Interviewer: What is the target, and where does the binder sit?

Designer: It is a bacterial nucleotidyltransferase, or possibly one domain of it. A 69-residue minibinder lies against its last helix, a neighbouring helix and the C-terminal tail. All structures and outcomes here are unverified predictions from a model, not measurements.

Interviewer: The target sequence is MKPIHTEEVQRILILLQLDAQRLMERIKKREKEYLHRFNISRTRSHFKDIFANRYEEISISTLKNISEEVIISADNFYTQADNLHWYFKQTEDMGVAAEDYCAKTICDIQAAYNTLTAFLRAEITGETE

The starting binder, our first reference, is NYTKKELTIESKEIRGELARIMNGGYSTEEIKKLLIKANVLKDEAKEIGEKKLERFFRKIARIFKELMQ

This is the structural model for those sequences.
Amino acid sequence: MKPIHTEEVQRILILLQLDAQRLMERIKKREKEYLHRFNISRTRSHFKDIFANRYEEISISTLKNISEEVIISADNFYTQADNLHWYFKQTEDMGVAAEDYCAKTICDIQAAYNTLTAFLRAEITGETE
Amino acid sequence: NYTKKELTIESKEIRGELARIMNGGYSTEEIKKLLIKANVLKDEAKEIGEKKLERFFRKIARIFKELMQ
């Protein structure tokens, strides 16, 4: 039985795990703070820092050696995070409706994160045949 | 005996079940049923020589085992 992936692929999987983890932490940890800041100061610049990620920098050619299930789950996670960021760019009022949408969407993002990290963990730690 | 097409369909279905578990907090009994199914599908993929599908179902089974802990 032999390893499926190289040391380079292993590093990419670990970097993806860290990037996803840090993005999820920023989205959850400061939820009340960043909505409150908009309501007080009417600025949106802090959302750029919250939703920053390095996933967009990864080329398709780099991803070709990563399993389909990691790619699909990563795409789902980062797309959902992007949708929330887009919502904050477009929404004129961060009232009760926006708070409800944010809470529900963060739950969905958390589920996508859990799926992604489950596949990442399995692929990083025990993928020999 | 499963075909590659049938195993591919099963892989999409079980991926959906995993996503629902991560979203909704399924019972241990539901996860046990899915673990058994994943192991059957893993063995079927191995039997027909589908290494990518076999590895996928092995990863799914491992994830379900971890969720029961």

How do they meet?

Designer: Binder helices 1 and 3 cover the target's Ala111, Thr115, Ala118 and Phe119. Helix 3 also forms salt bridges with target residues Glu69, Arg121, Glu123, Glu127 and Glu129.

Interviewer: The first step is Ala19Tyr, in binder helix 1. What does it do?

Designer: The alanine only grazes the target's Thr115. With tyrosine, the design is a much better predicted binder and becomes the reference. The ring lies against target Ala111 and Ala112, and the side chain hydrogen-bonds to Gln80 and the backbone of Asp108. Those small alanines probably leave room for a ring that buries surface while placing its hydroxyl near polar partners.

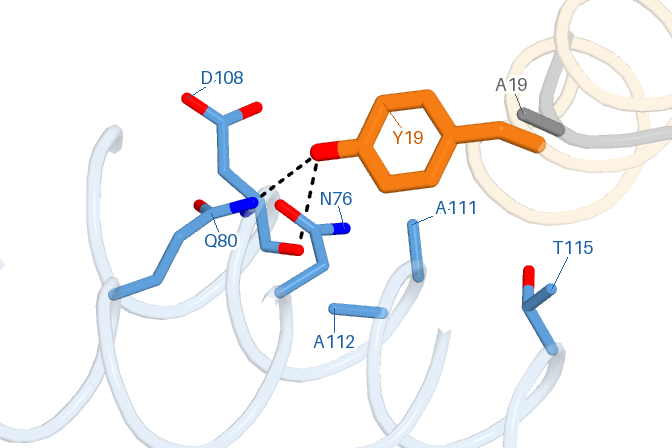
Ala19Tyr near Gln80, Asp108, Ala111 and Ala112, with the old side chain gray, the new one orange and target residues blue. Here and below, any dashes link polar atoms that lie close in one sampled model; the discussion ignores those that don't recur across predictions.

Interviewer: In the same helix, Arg15 now rests against the target's Ile72. What about Arg15Leu?

Designer: That is a much poorer predicted binder. Leucine touches target Phe119 instead, and the binder's Tyr19 loses its hydrogen bonds. Arginine's reach may help hold the helix where the tyrosine fits.

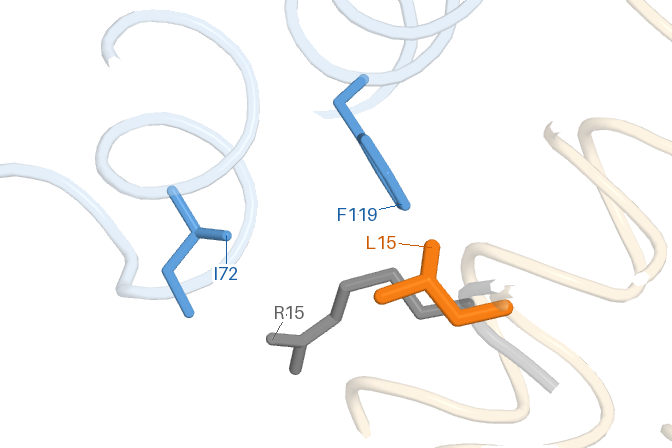
Arg15Leu with target Ile72 and Phe119.

Interviewer: And Arg55Lys/Lys59Ile, in helix 3?

Designer: Arg55 pairs with the target's Glu127, while Lys59 bridges Glu69 and Glu123 and touches Ala122. The variant is a far poorer predicted binder, with no reliable placement on the target. I suspect the loss of charge between those glutamates, but this step cannot separate the substitutions.

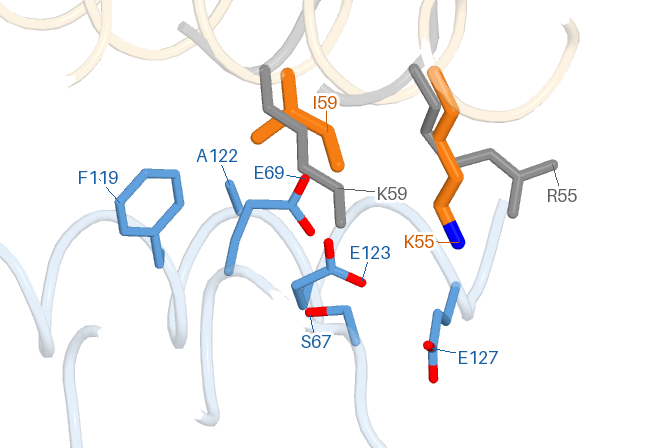
Arg55Lys/Lys59Ile near target Glu69, Ala122, Glu123 and Glu127.

Interviewer: How does Arg15Lys/Arg58His fare?

Designer: Arg15 contacts target Ile72, and Arg58, in helix 3, just brushes Glu127. Again we get a much poorer predicted binder whose position is uncertain. Lysine keeps the charge but lacks arginine's flat guanidinium group, which might matter, though the histidine could also be responsible.

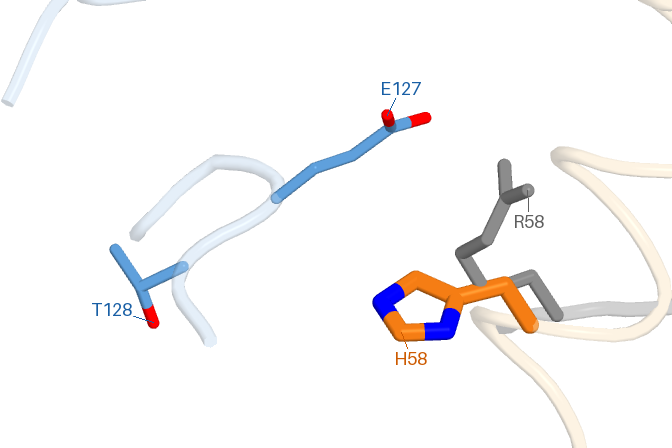
Arg58His beside target Glu127 and Thr128.

Interviewer: Tyr19 reaches the target's Gln80, Asp108, Ala111 and Ala112. What happens with Tyr19Ser?

Designer: It gives a much poorer predicted binder. Serine makes only glancing contact with target Thr115. A hydroxyl on so short a side chain presumably cannot reach the tyrosine's partners.

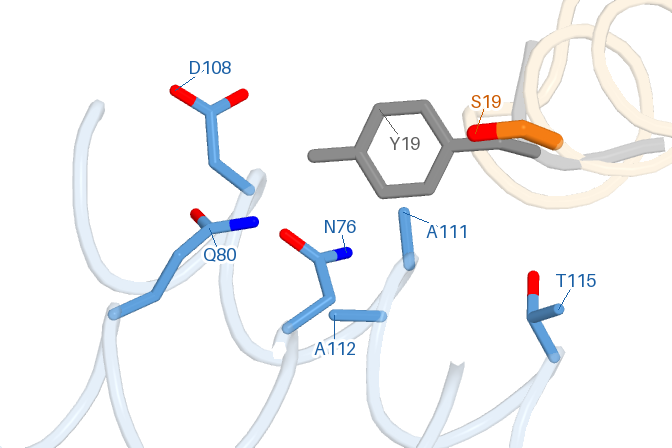
Tyr19Ser near target Gln80, Asp108, Ala111, Ala112 and Thr115.

Interviewer: What about Met22His/Arg55Ile?

Designer: Met22, in helix 1, covers the target's Ala111, Asn114 and Thr115, and Arg55 pairs with Glu127. The result is a comparable predicted binder, so the reference stays. Histidine covers the same patch and hydrogen-bonds to Thr115, while isoleucine makes no lasting contact. Either both changes are mild or they offset each other.

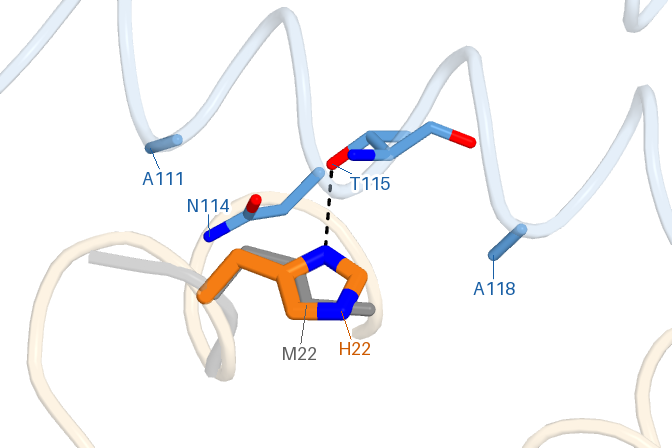
Met22His with target Ala111, Asn114 and Thr115.

Interviewer: Phe56, in helix 3, leans on the target's Glu69 and Phe119. What does Phe56Ala do?

Designer: As a predicted binder it is about the same, and it is not kept. Alanine hardly reaches Glu69. The ring seems dispensable, perhaps because other binder residues still cover Phe119.

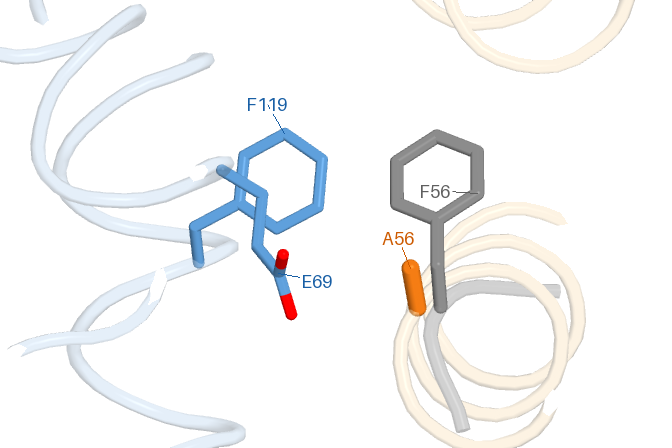
Phe56Ala with target Glu69 and Phe119.

Interviewer: And Asn23Lys/Arg58Ser?

Designer: Asn23, in helix 1, hydrogen-bonds to the target's Asp108 and touches Ala111, while Arg58 skims Glu127. This is a better predicted binder, and both substitutions enter the reference. Lysine keeps the Ala111 contact and forms a salt bridge with Asp108, and serine lightly touches target Glu129. The charge pair is a plausible cause, but neither substitution appears alone.

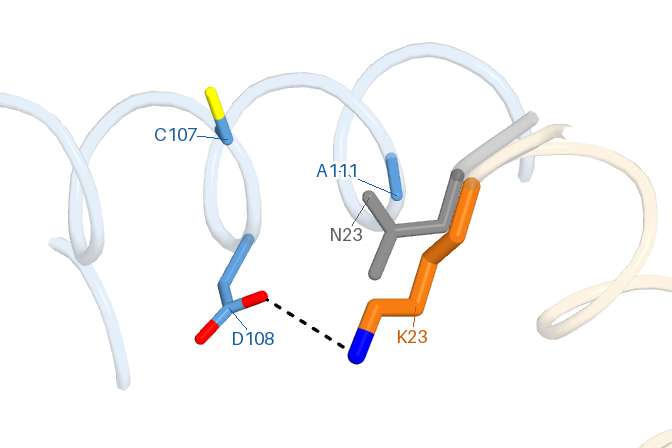
Asn23Lys with target Asp108 and Ala111.

Interviewer: Next door, Met22 still covers target Ala111, Asn114 and Thr115. What of Met22Lys?

Designer: It is a far poorer predicted binder, and the model cannot settle on a pose. This uncharged patch probably accepts methionine or a neutral histidine but offers nothing to compensate for burying lysine's charge.

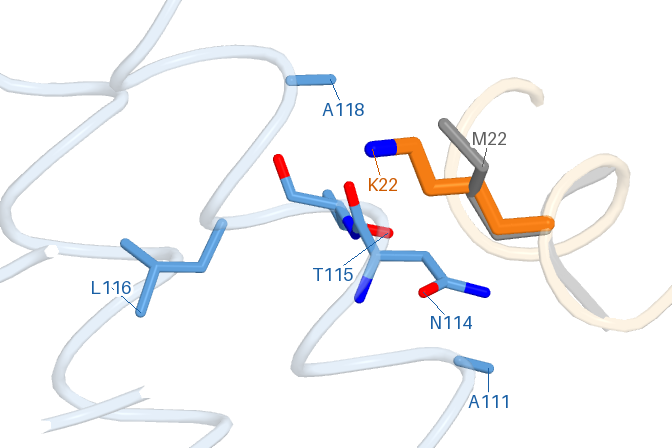
Met22Lys, overlaid on the reference pose, near target Ala111, Asn114 and Thr115.

Interviewer: Asn39, in helix 2, has no consistent target contact. What comes of Asn39Arg?

Designer: A better predicted binder, which becomes the reference. Arginine forms a salt bridge with the target's terminal Glu129. The binder's Ser58 gains a backbone hydrogen bond to that residue, and Ala61 nestles against it. The long, positive side chain likely helps secure the acidic tail.

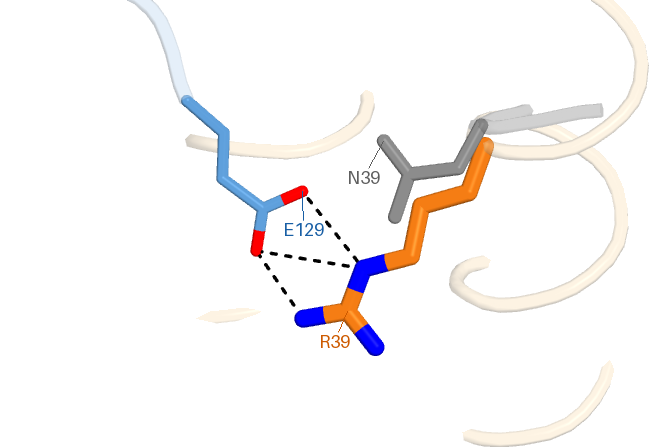
Asn39Arg with target Glu129.

Interviewer: Tyr26 sits in a binder loop, clear of the target. How about Tyr26Ser?

Designer: That makes an equivalent predicted binder and is not adopted. Serine stays out of contact too, which probably explains the indifference.

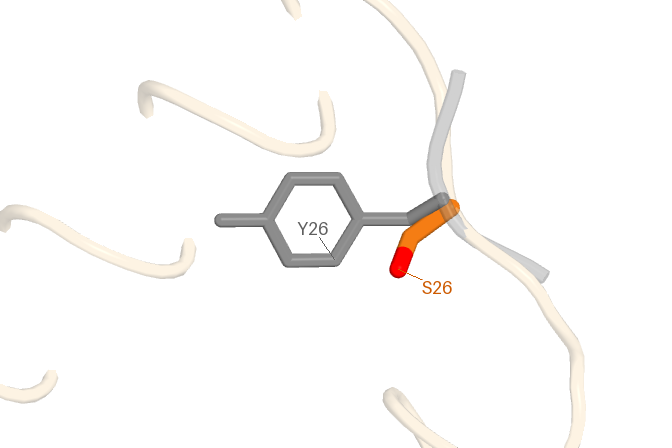
Tyr26Ser, with no target residue close enough to show.

Interviewer: And Gly16Asn, in helix 1?

Designer: Glycine has no regular partner on the target. The variant is a similar predicted binder, so glycine stays. Asparagine finds no partner either, despite lying between interface positions.

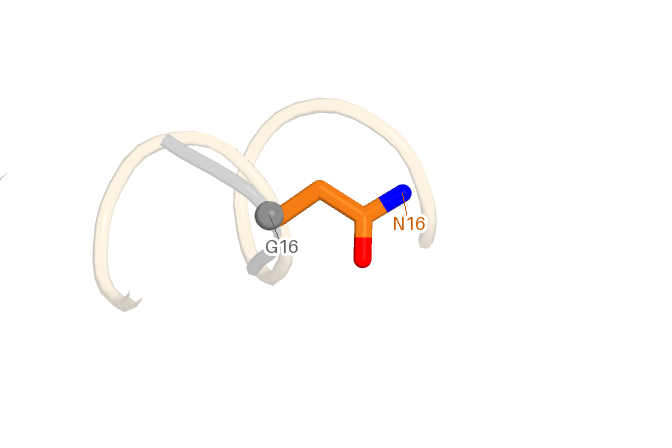
Gly16Asn, with no target residue near enough to draw.

Interviewer: What does Tyr19Glu do, in place of the ring that spans target Ala111 and Ala112 toward Gln80 and Asp108?

Designer: It yields a poorer predicted binder. Glutamate just brushes target Thr115. It lacks a broad face for the alanines, and its charge is probably unwelcome near Asp108.

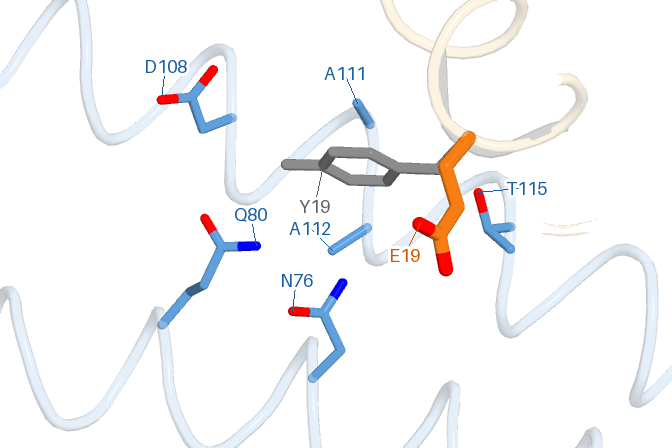
Tyr19Glu near target Gln80, Asp108, Ala111, Ala112 and Thr115.

Interviewer: And Tyr19His, replacing those same contacts?

Designer: This too is a poorer predicted binder. Histidine still lies against the target's alanines but makes no hydrogen bond to Gln80 or Asp108. A ring alone seems insufficient without tyrosine's length and hydroxyl.

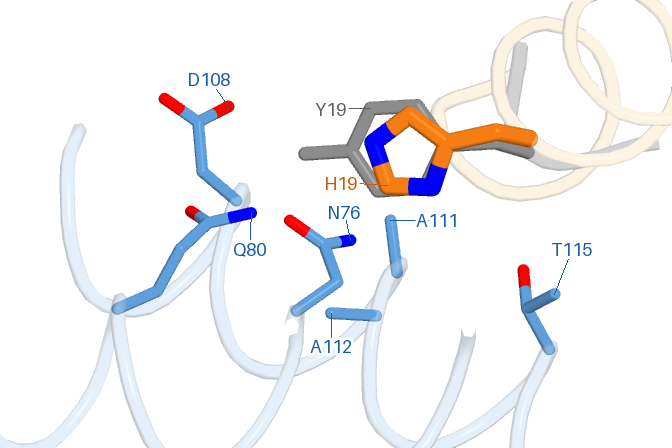
Tyr19His near target Gln80, Asp108, Ala111 and Ala112.

Interviewer: Ile60, in helix 3, meets the target's Phe119. What about Ile60Phe?

Designer: The design is a much poorer predicted binder, with no dependable docking position. That leaves no contacts to interpret, but a bulky ring may crowd Phe119 or the binder's own core.

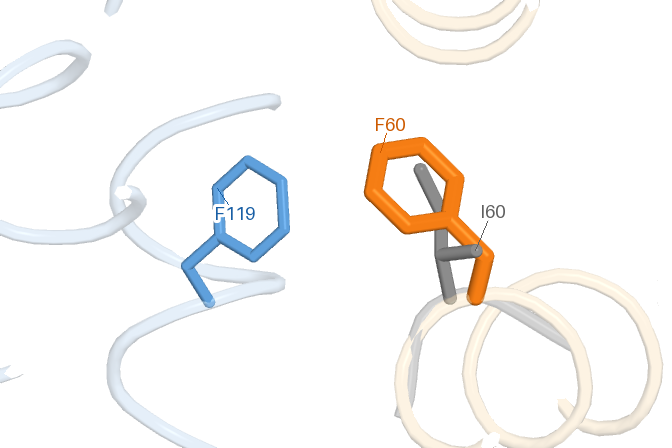
Ile60Phe with target Phe119.

Interviewer: Further along that helix, how does Glu66Gln fare?

Designer: Glu66 pairs with the target's Arg121 but also sits near the negative Glu127. Glutamine gives a comparable predicted binder and is not retained. It only grazes Glu127, so losing an attraction and a repulsion together may roughly cancel out.

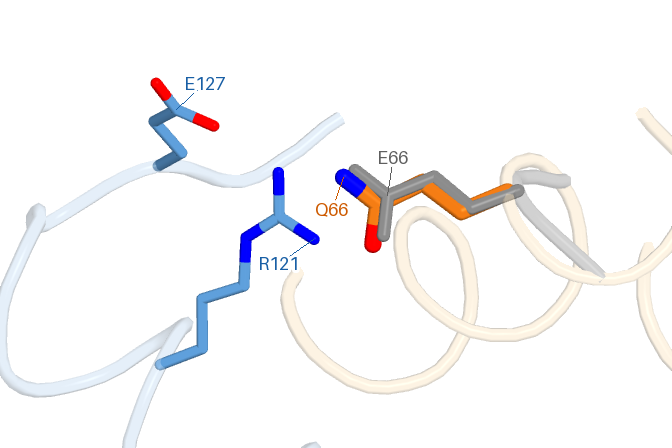
Glu66Gln with target Arg121 and Glu127.

Interviewer: Arg55 now only skims the target's Gly126 and Thr128. What does Arg55Ala do?

Designer: It is neither a better nor a poorer predicted binder, so arginine remains. Alanine makes no lasting contact, suggesting this position contributes little. That also points toward Lys59Ile in the earlier pair, although the reference has since changed.

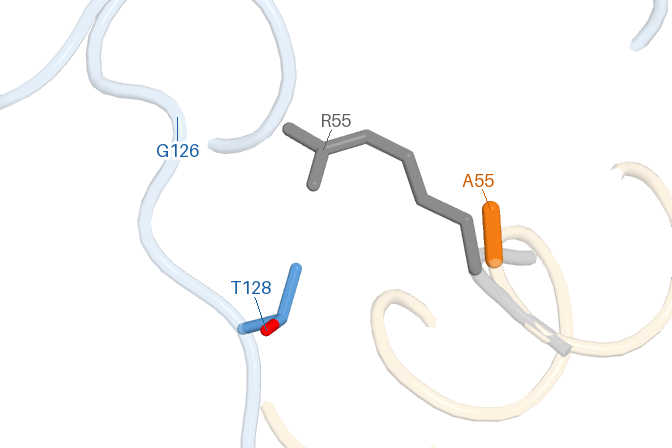
Arg55Ala with target Gly126 and Thr128.

Interviewer: Lys59 still bridges target Glu69 and Glu123, beside Ala122. What about Lys59Tyr?

Designer: That is a far poorer predicted binder. Tyrosine touches target Ala122, Glu123 and Thr128, but the salt bridges are gone, as is the backbone bond from binder Ser58 to Glu129. Packing apparently cannot replace a positive charge in this acidic spot.

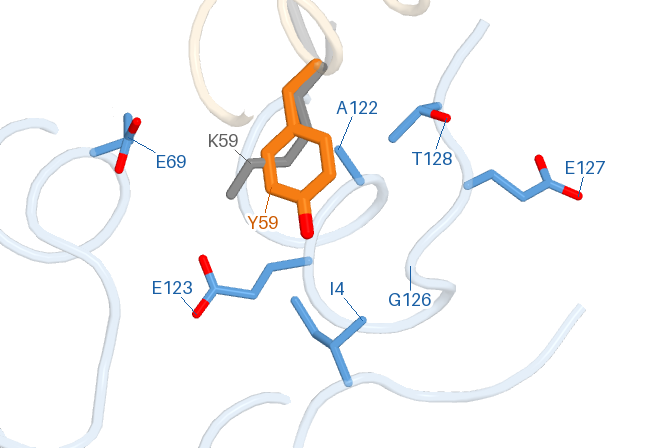
Lys59Tyr near target Glu69, Ala122, Glu123 and Thr128.

Interviewer: And Ile60Val, where isoleucine touches the target's Phe119?

Designer: It is an essentially unchanged predicted binder, and the reference stands. Valine keeps the contact, so this position seems to tolerate slightly less bulk far more readily than a ring.

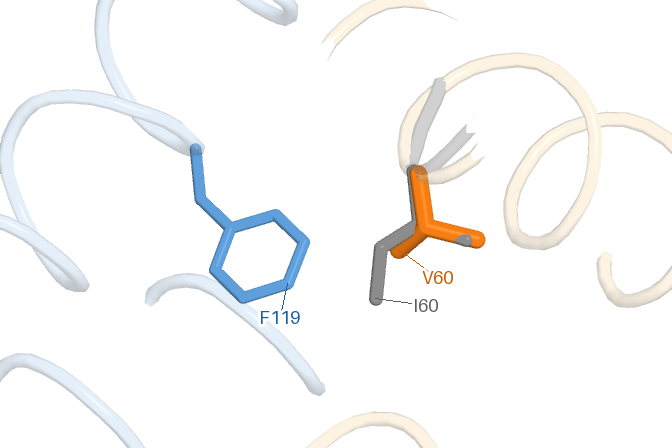
Ile60Val with target Phe119.

Interviewer: Which design is best overall?

Designer: The one carrying Ala19Tyr/Asn23Lys/Asn39Arg/Arg58Ser. It is a much better predicted binder than the start, with a confidently modelled interface.

Its sequence is NYTKKELTIESKEIRGELYRIMKGGYSTEEIKKLLIKARVLKDEAKEIGEKKLERFFSKIARIFKELMQ

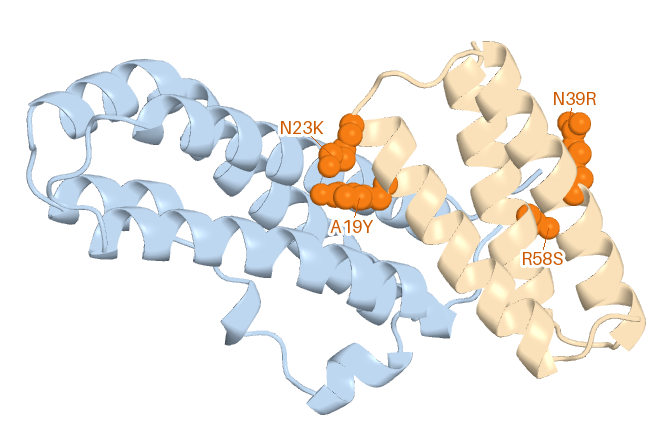
The final complex, with the target pale blue, the binder pale orange and side chains that differ from the start as orange spheres.

Interviewer: So what does this target want from a binder?

Designer: The predictions favor an uncharged centre with positive residues around it. On binder helix 1, they favor tyrosine at 19, covering the target's alanines and reaching Gln80 and Asp108, along with arginine at 15 and a neutral side chain at 22. Position 60 suits a compact, branched hydrophobic residue against target Phe119, which the binder's Leu18 and Ile63 also contact, though neither is varied here.

The target's acidic groups favor lysine at binder position 59, arginine at 39 and probably lysine at 23, which arrives together with Ser58. Binder positions 16, 26, 55, 56 and 66 tolerate the individual changes tried. The predictions argue against shortening 15 or 19, putting lysine at 22, removing the charge at 59 or placing a bulky ring at 60.